A tyrosine stands on a helix of the target, a reverse transcriptase-like protein, with a lysine beside it and a glutamate one turn along. That helix and a neighbouring strand form most of the site for a 112-residue nanobody, numbered here sequentially. All structures and binding effects described are computed, and none has been measured in a laboratory.

The target sequence is: MIEVYIDGASKGNPGPSGAGVFIKGVQPPVQLSVPLGTMSNHEAEYRALLLALKYCIEHNYSTVSFRTDSQLVERALEKEYAKNKIFAPLLDEALQYIKNFDLFFIKWIPSSQNKVADELARKAILQN

The starting nanobody is: EVQLVESGGGLVQAGGSLRLSCVASGITFRYTLLAWYRQPPGNERDWVATIFDGLTFYADSVKGRFTVSRDNAKNTLYLQMNSLEPEDTATYYCWDYDRKIWGQGTLVTVSS

The predicted pose of the binder on its target:
């Protein structure tokens, strides 16, 4: 099972933001640190999700288990609904990407268990 | 072997426009995570813009003036640079996140 750790981080809300993606179960493990420009922390979490989904599709990782420390993102994916008009289009895009997977799981984890993705996201903030 | 080659740099007056290209050889650009970076003289390499499929992100210093795009048929990444300022003077590099390779760079000089 390929495990995909994602984190979106911002310095301020809104502020300079970054996405961190850490993928285990492939060799070598994937580490992405991607600057996002200025956005809210919640939008950064969605952008990290979208980047990771697209990356998995591009590399034919079709049986995946995602880990996020964002309850907002995890719950939105489980309900397949977001009321906020900024997040709803991002969720809709994520749900379309997810259709390309043979098996897709997502699990909320505490931030203390998401250290590699968090470090990658914070490194990306510094590159803004 | 895979190579990225930037072109389109040159000398331009402030307020002008320039379009940079990055052509890949030895691979086909598809949904590849690609970026533009720049290195001002005597400084570190700074992030400019990222493109991945329909996703684009810009550094605040270039937002509204620069547009990243790509043409998959031509296997080419573009950076359209408008309203150029002397602070945009740098060597511009394309970066492939998947393969972790840089291009050789193309120099842009913006005169006041």
């Amino acid at each position: 099972m390929i495990e995909v750790y994602i984190d979106g981080a911002s310095k301020g809300n809104p502020g300079p933001s970054g996405a961190g993606v850490f993928i285990k179960g492939v060799q070598p493990p994937v580490q992405l640190s991607v600057p996002l420009g200025t956005m809210s922390n919640h939008e950064a979490e969605y952008r990290a999700l979208l980047l990771a989904l697209k990356y998995c599709i591009e590399h034919n990782y079709s049986t995946v288990s995602f880990r996020t420390d964002s309850q907002l993102v995890e719950r939105a994916l489980e309900k397949e609904y977001a009321k906020n008009k900024i997040f709803a289009p991002l969720l809709d895009e994520a749900l379309q990407y997810i259709k390309n997977f043979d098996l897709f799981f997502i699990k909320w984890i505490p931030s203390s268990q998401n250290k590699v993705a968090d470090e990658l996201a914070r490194k990306a903030i510094l590159q803004n | 072997e895979v190579q990225l080659v930037e072109s389109g740099g040159g000398l331009v007056q402030a307020g002008g426009s320039l379009r940079l290209s990055c052509v890949a050889s030895g691979i086909t650009f598809r949904y590849t995570l690609l970026a533009w970076y720049r290195q001002p003289p005597g400084n570190e390499r700074d992030w400019v813009a990222t493109i991945f499929d329909g996703l684009t992100f810009y550094a605040d210093s270039v937002k509204g003036r620069f547009t990243v795009s790509r043409d998959n048929a031509k296997n080419t990444l573009y950076l359209q640079m408008n309203s150029l300022e002397p602070e945009d003077t740098a060597t511009y590099y394309c970066w492939d996140y998947d393969r972790k390779i840089w291009g050789q760079g193309t120099l842009v000089t913006v005169s006041s």

Each variant is compared with the parent, the best design so far. The first has glutamine in place of Leu33, a CDR1 residue that rests on the target's Leu32 and Leu51. Predicted affinity is essentially unchanged, and the parent stays. Gln33 lies against the target's Tyr55 instead, while the binder's Phe52 loses touch with that tyrosine and Lys54. A flexible, neutral side chain appears to be tolerated here.

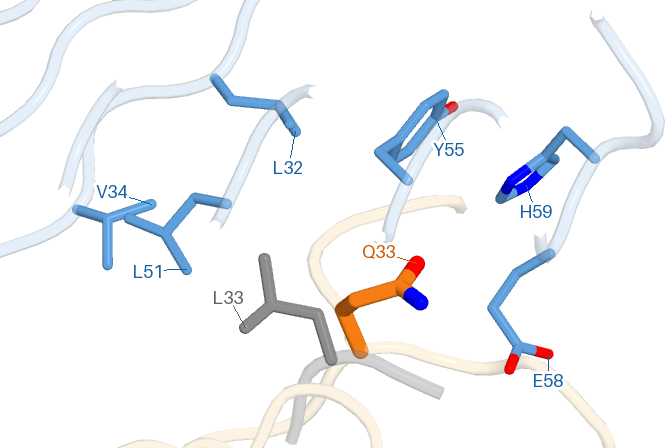
Glutamine in place of Leu33 near the target's Leu32, Leu51 and Tyr55, with the old side chain gray, the new one orange and the target's residues blue. These views use one predicted model apiece and draw its polar contacts as dashes; some don't hold up in repeat predictions, and the text doesn't count them.

Glutamine is next tried in place of Thr50, which sits in CDR2 against Val34 of the target's strand. This variant is far inferior by the score. It has no reliable pose, so the cause is uncertain, but the longer side chain may not fit where threonine does.

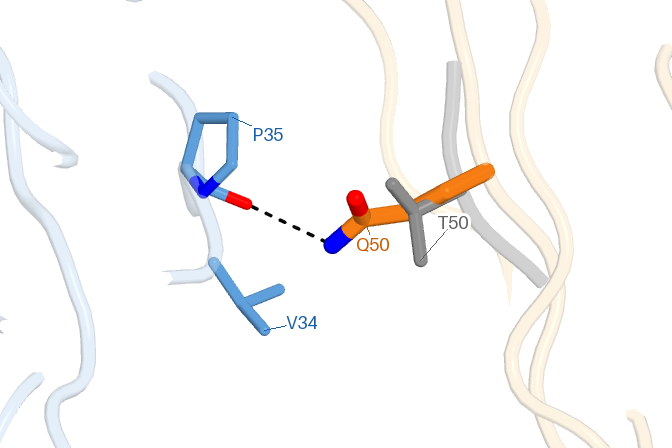
Glutamine in place of Thr50, with the target's Val34 and Pro35.

Two mutations then come together: isoleucine in place of Leu33, and tyrosine in place of Phe52, whose CDR2 ring lies on the target's Leu51, Lys54 and Tyr55. Predicted affinity is much lower. Ile33 only grazes the target's Leu32, Leu51 and Tyr55, whereas Tyr52 keeps the ring's contacts and adds hydrogen bonds involving the helix backbone. This variant alone cannot show which mutation is responsible.

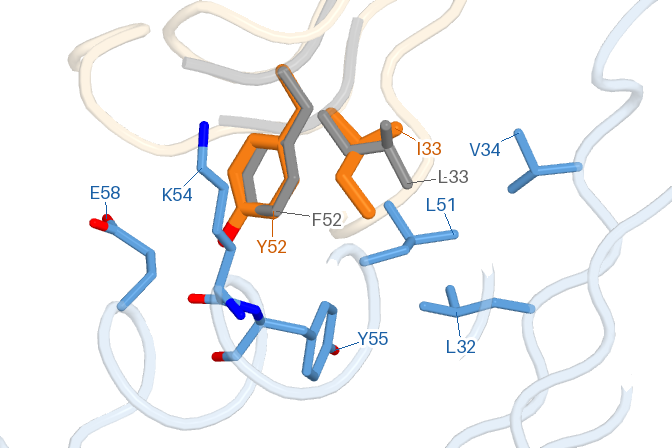
Isoleucine in place of Leu33 and tyrosine in place of Phe52, with the target's Leu32, Leu51, Lys54 and Tyr55.

Phenylalanine in place of Leu33 puts a ring where the parent meets the target's two leucines. The result is far inferior by the score, with no dependable pose. A rigid aromatic group is probably too bulky for the space between strand and helix.

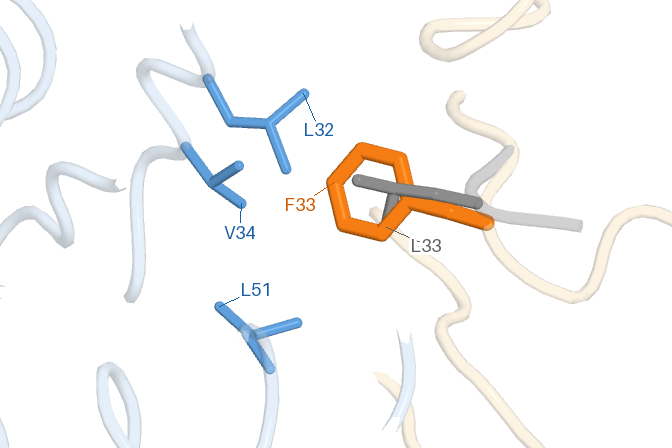
Phenylalanine in place of Leu33, laid onto the parent's pose, with the target's Leu32, Val34 and Leu51.

Elsewhere in CDR1, histidine is tried in place of Tyr31, which leans on the target's Glu58. Predicted affinity is higher, and this variant becomes the parent. His31 keeps that contact and adds a hydrogen bond to the glutamate, so a donor placed near the carboxylate may explain the gain. The binder's Asp60 also gains a bond to the backbone of the target's Thr38, while Phe52 leaves the target's Leu51.

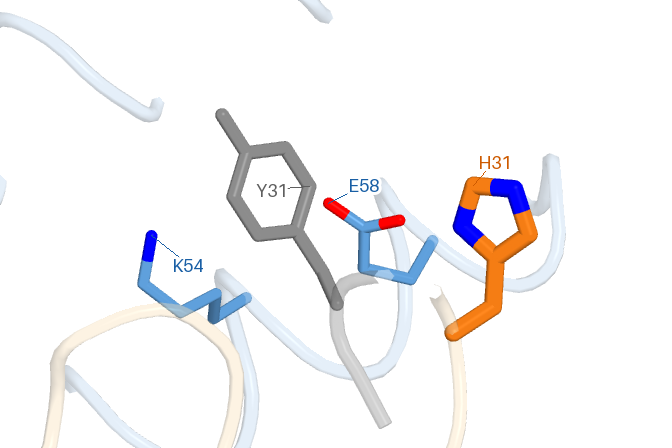
Histidine in place of Tyr31, with the target's Lys54 and Glu58.

The next variant combines arginine in place of His31, the partner of the target's Glu58, with leucine in place of Phe29, which has no lasting target contact. It is superior by the score, and both mutations are carried forward. Arg31 lies against Glu58, and its backbone hydrogen-bonds to the target's His59. Leu29 remains out of steady contact, and Leu33 loses the target's Leu51. A positive charge plausibly suits the glutamate, but no salt bridge appears, and neither mutation can be credited separately.

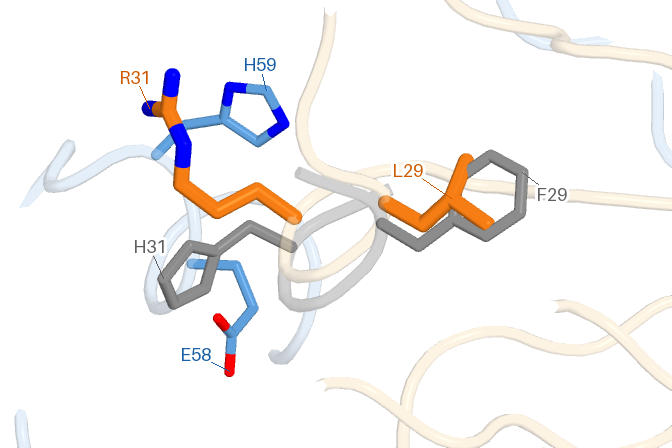
Leucine in place of Phe29 and arginine in place of His31, with the target's Glu58 and His59.

Isoleucine in place of Leu33, which now touches only the target's Leu32, is then tested alone. Predicted affinity holds level, and leucine is retained. Ile33 reaches the target's Leu32, Leu51 and Tyr55, and the binder's Arg30 meets Glu58, without evident benefit. This tolerance points to Tyr52 as the likelier problem in the earlier pair, although the parent has since changed.

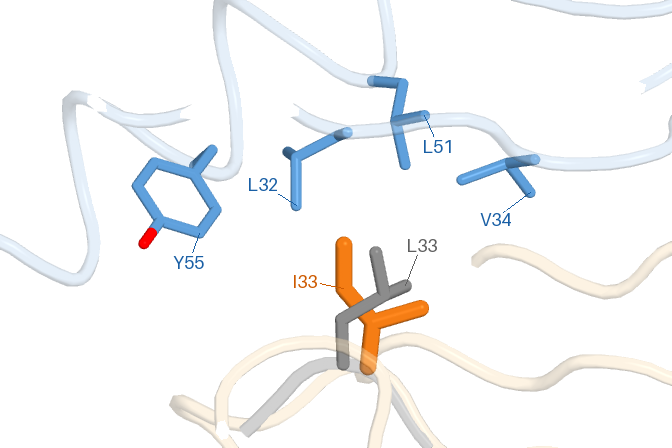
Isoleucine in place of Leu33, with the target's Leu32, Val34, Leu51 and Tyr55.

In CDR2, glutamate is put in place of Phe57, whose ring covers the target's Leu36 and Arg47. Predicted affinity is far lower, and no trustworthy pose emerges. Although glutamate could in principle pair with the arginine, the site seems to need the ring's broad nonpolar surface.

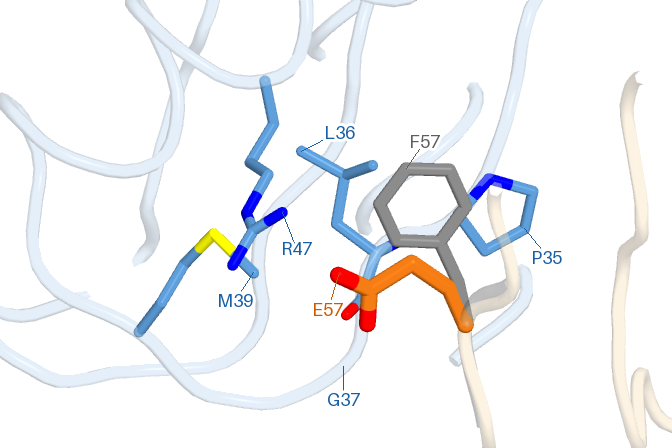
Glutamate in place of Phe57, laid onto the parent's pose, with the target's Leu36, Met39 and Arg47.

Leucine in place of Phe52 removes a ring that at this stage contacts the target's Leu51, Lys54, Tyr55 and Glu58. The variant is superior by the score and becomes the parent. Leu52 keeps all of these but Leu51. Elsewhere the binder's Asp98 gains a hydrogen bond to the target's His59 and Asp60 settles against Thr38, while Arg31 loses its bond to His59 and Trp47 leaves the target's Gly37 and Asn128. A smaller hydrophobic side chain may let the nanobody sit more comfortably on the helix.

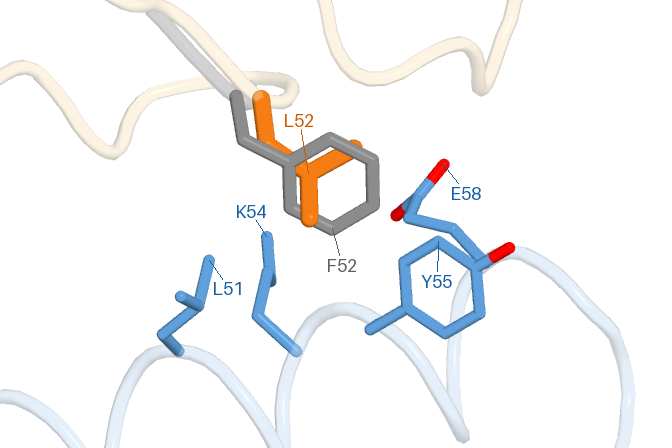
Leucine in place of Phe52, with the target's Leu51, Lys54, Tyr55 and Glu58.

Threonine is then tried in place of the binder's Leu55, a CDR2 residue resting on the target's Leu51. Predicted affinity is much lower. Thr55 trades that contact for a hydrogen bond to the target's Lys54. A bond to a readily solvated lysine probably does little to repay the lost contact between leucines.

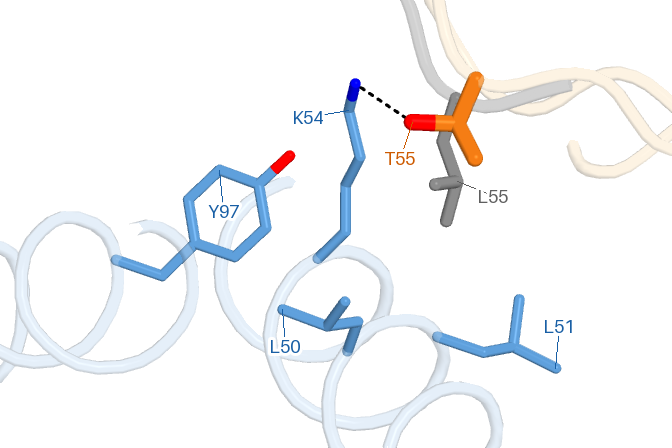
Threonine in place of the binder's Leu55, with the target's Leu50, Leu51 and Lys54.

Another variant pairs histidine in place of Arg31, which lies on the target's Glu58, with serine in place of Asp53. This CDR2 aspartate forms a salt bridge with the target's Lys54 but also sits near the like-charged Glu58. The variant is on a par with the parent by the score and is not adopted. His31 again hydrogen-bonds to Glu58, and Ser53 touches both Lys54 and Glu58. Each mutation may simply exchange one acceptable arrangement for another.

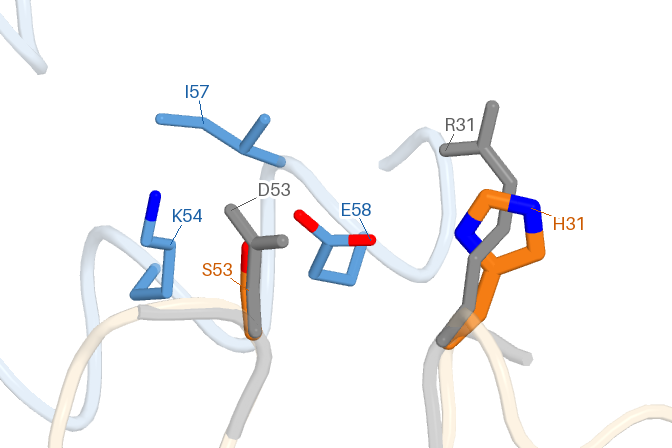
Histidine in place of Arg31 and serine in place of Asp53, with the target's Lys54 and Glu58.

Tyrosine in place of Leu52 returns a ring to the position facing the target's Lys54, Tyr55 and Glu58. Predicted affinity is far lower. Tyr52 reaches the target's Leu51 and hydrogen-bonds to the backbone of Lys54 and Tyr55, but the binder's Thr50 loses Val34 and Asp60 no longer nestles against Thr38. Accommodating the ring and its hydroxyl may shift the binder, which would also account for the earlier tyrosine result.

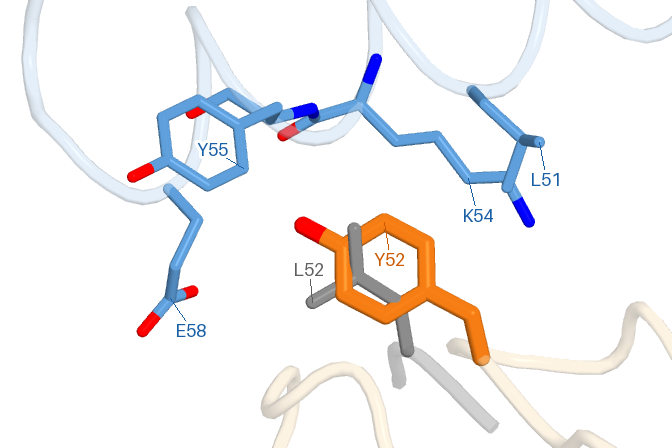
Tyrosine in place of Leu52, with the target's Leu51, Lys54, Tyr55 and Glu58.

Serine in place of Asp53, now alone, removes both the salt bridge to the target's Lys54 and the charge near Glu58. There is no appreciable change in predicted affinity, and aspartate stays. Ser53 touches Glu58 and hydrogen-bonds to it, so the lost attraction may be offset by that bond and by relief of the repulsion. With the earlier pair, this also suggests that histidine and arginine serve about equally at binder position 31.

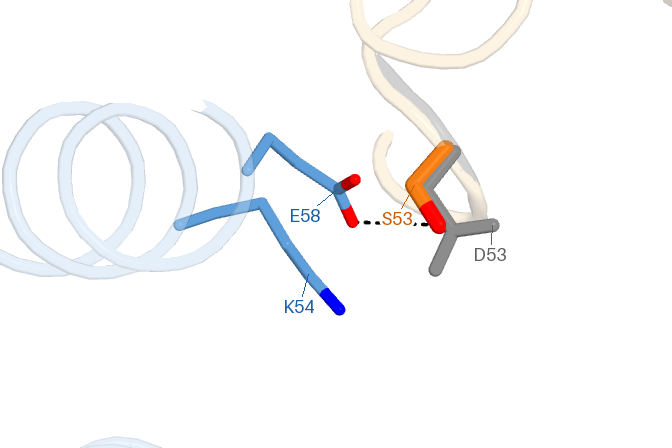
Serine in place of Asp53, with the target's Lys54 and Glu58.

In CDR3, leucine is tested in place of the binder's Tyr97, which lies on the target's Val34. This variant is inferior by the score. Leu97 merely brushes the target's Ser33 and Val34, and although the binder's Phe57 picks up Val34, several other contacts lapse, including the bond from Asp98 to the target's His59. Leucine probably covers the strand less well than the ring.

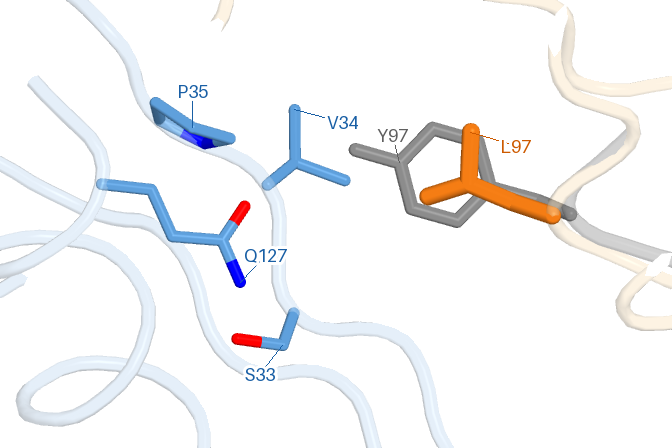
Leucine in place of the binder's Tyr97, with the target's Ser33, Val34 and Pro35.

Glutamate in place of Leu52 brings a charge to the position that meets the target's Lys54, Tyr55 and Glu58. Predicted affinity ends up much lower. Glu52 touches Lys54 and hydrogen-bonds to the backbone of Tyr55, while the binder's Asp60 loses part of its hold on the target's Thr38. The carboxylate is probably costly to shield from water, particularly near Glu58.

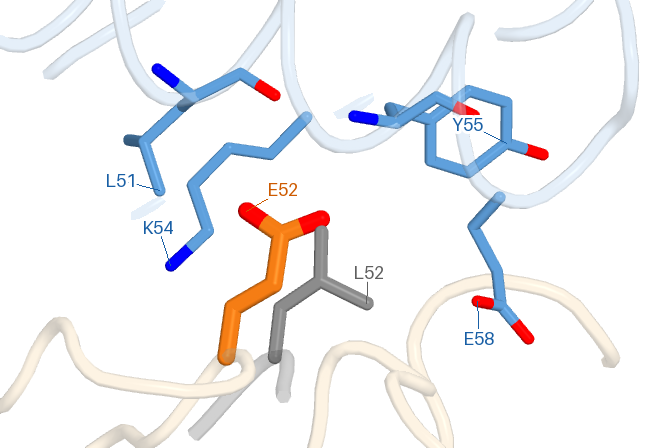
Glutamate in place of Leu52, with the target's Leu51, Lys54, Tyr55 and Glu58.

Histidine in place of Leu52, on the same stretch of helix, is then combined with leucine in place of Tyr97, over the target's Val34. By the score, the pair is far inferior. His52 touches the target's Lys54 and Tyr55, and Leu97 contacts Val34, but the binder loses its hydrogen bonds from Asp60 to the Thr38 backbone and from Asp98 to His59. Since Leu97 alone costs less, the polar histidine probably adds a penalty.

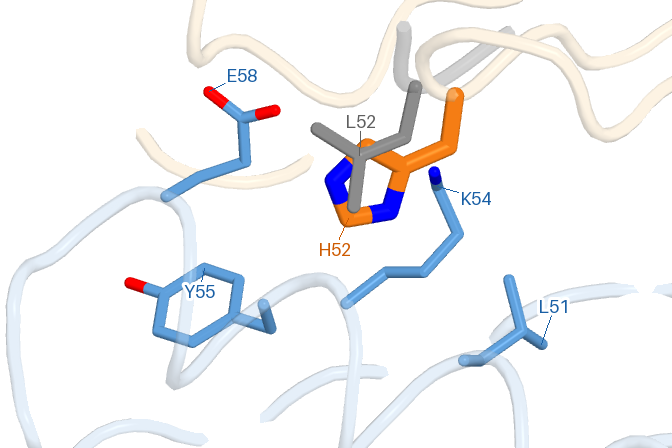
Histidine in place of Leu52, with the target's Leu51, Lys54, Tyr55 and Glu58.

Glutamate is also tried in place of Leu33, which in this parent contacts the target's Leu32, Leu51 and Tyr55. Predicted affinity is far lower, and the pose cannot be assigned with confidence. Because the similarly shaped glutamine was tolerated in an earlier parent, charge amid nonpolar neighbours is the likely cause.

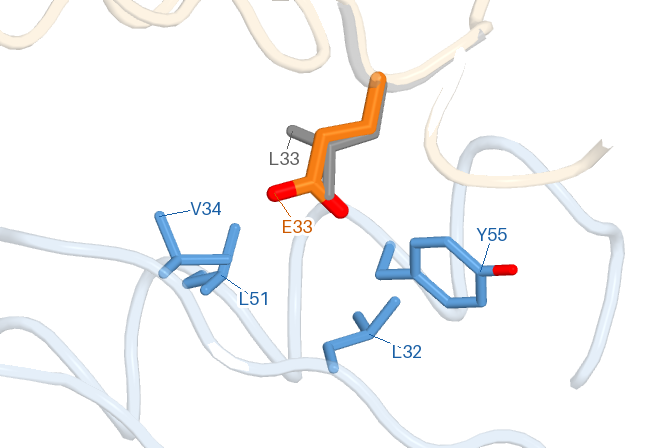
Glutamate in place of Leu33, laid onto the parent's pose, with the target's Leu32, Leu51 and Tyr55.

The best design overall carries leucine in place of Phe29, arginine in place of Tyr31 and leucine in place of Phe52. Its predicted affinity is far higher than that of the starting nanobody, and its interface is modelled with confidence.

Its sequence is: EVQLVESGGGLVQAGGSLRLSCVASGITLRRTLLAWYRQPPGNERDWVATILDGLTFYADSVKGRFTVSRDNAKNTLYLQMNSLEPEDTATYYCWDYDRKIWGQGTLVTVSS

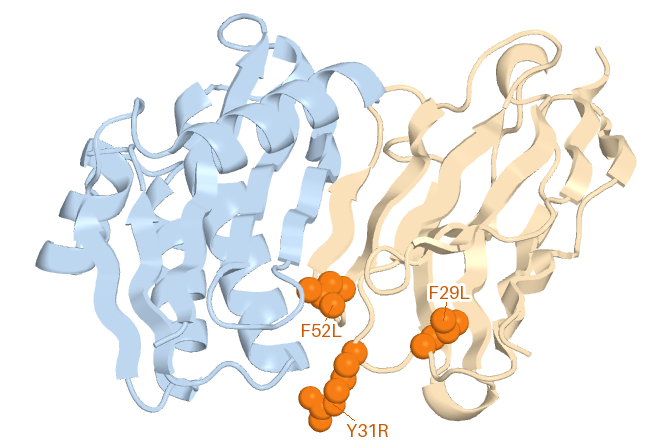
The whole final complex, with the target pale blue, the binder pale orange and the side chains that differ from the start as orange spheres.

The predictions favor a nonpolar centre with a polar rim. Along the target's helix, they prefer leucine at binder position 52, leucine or isoleucine at 33 (where glutamine is also tolerated) and leucine at 55. Toward the strand, they favor the compact Thr50 and aromatic Tyr97 over the target's Val34, and Phe57 over Leu36 and Arg47. Beside the target's Glu58, histidine or arginine suits binder position 31, and either aspartate or serine serves at 53. The binder's Tyr37, Trp47, Asp60, Asp98 and Lys100 supply further hydrogen bonds, though none was varied.

The predictions disfavor glutamate at binder positions 33, 52 and 57, added bulk at 33 and 50, and tyrosine or probably histidine at 52. In these models, a new hydrogen bond does not make up for disturbing a well-fitted hydrophobic contact.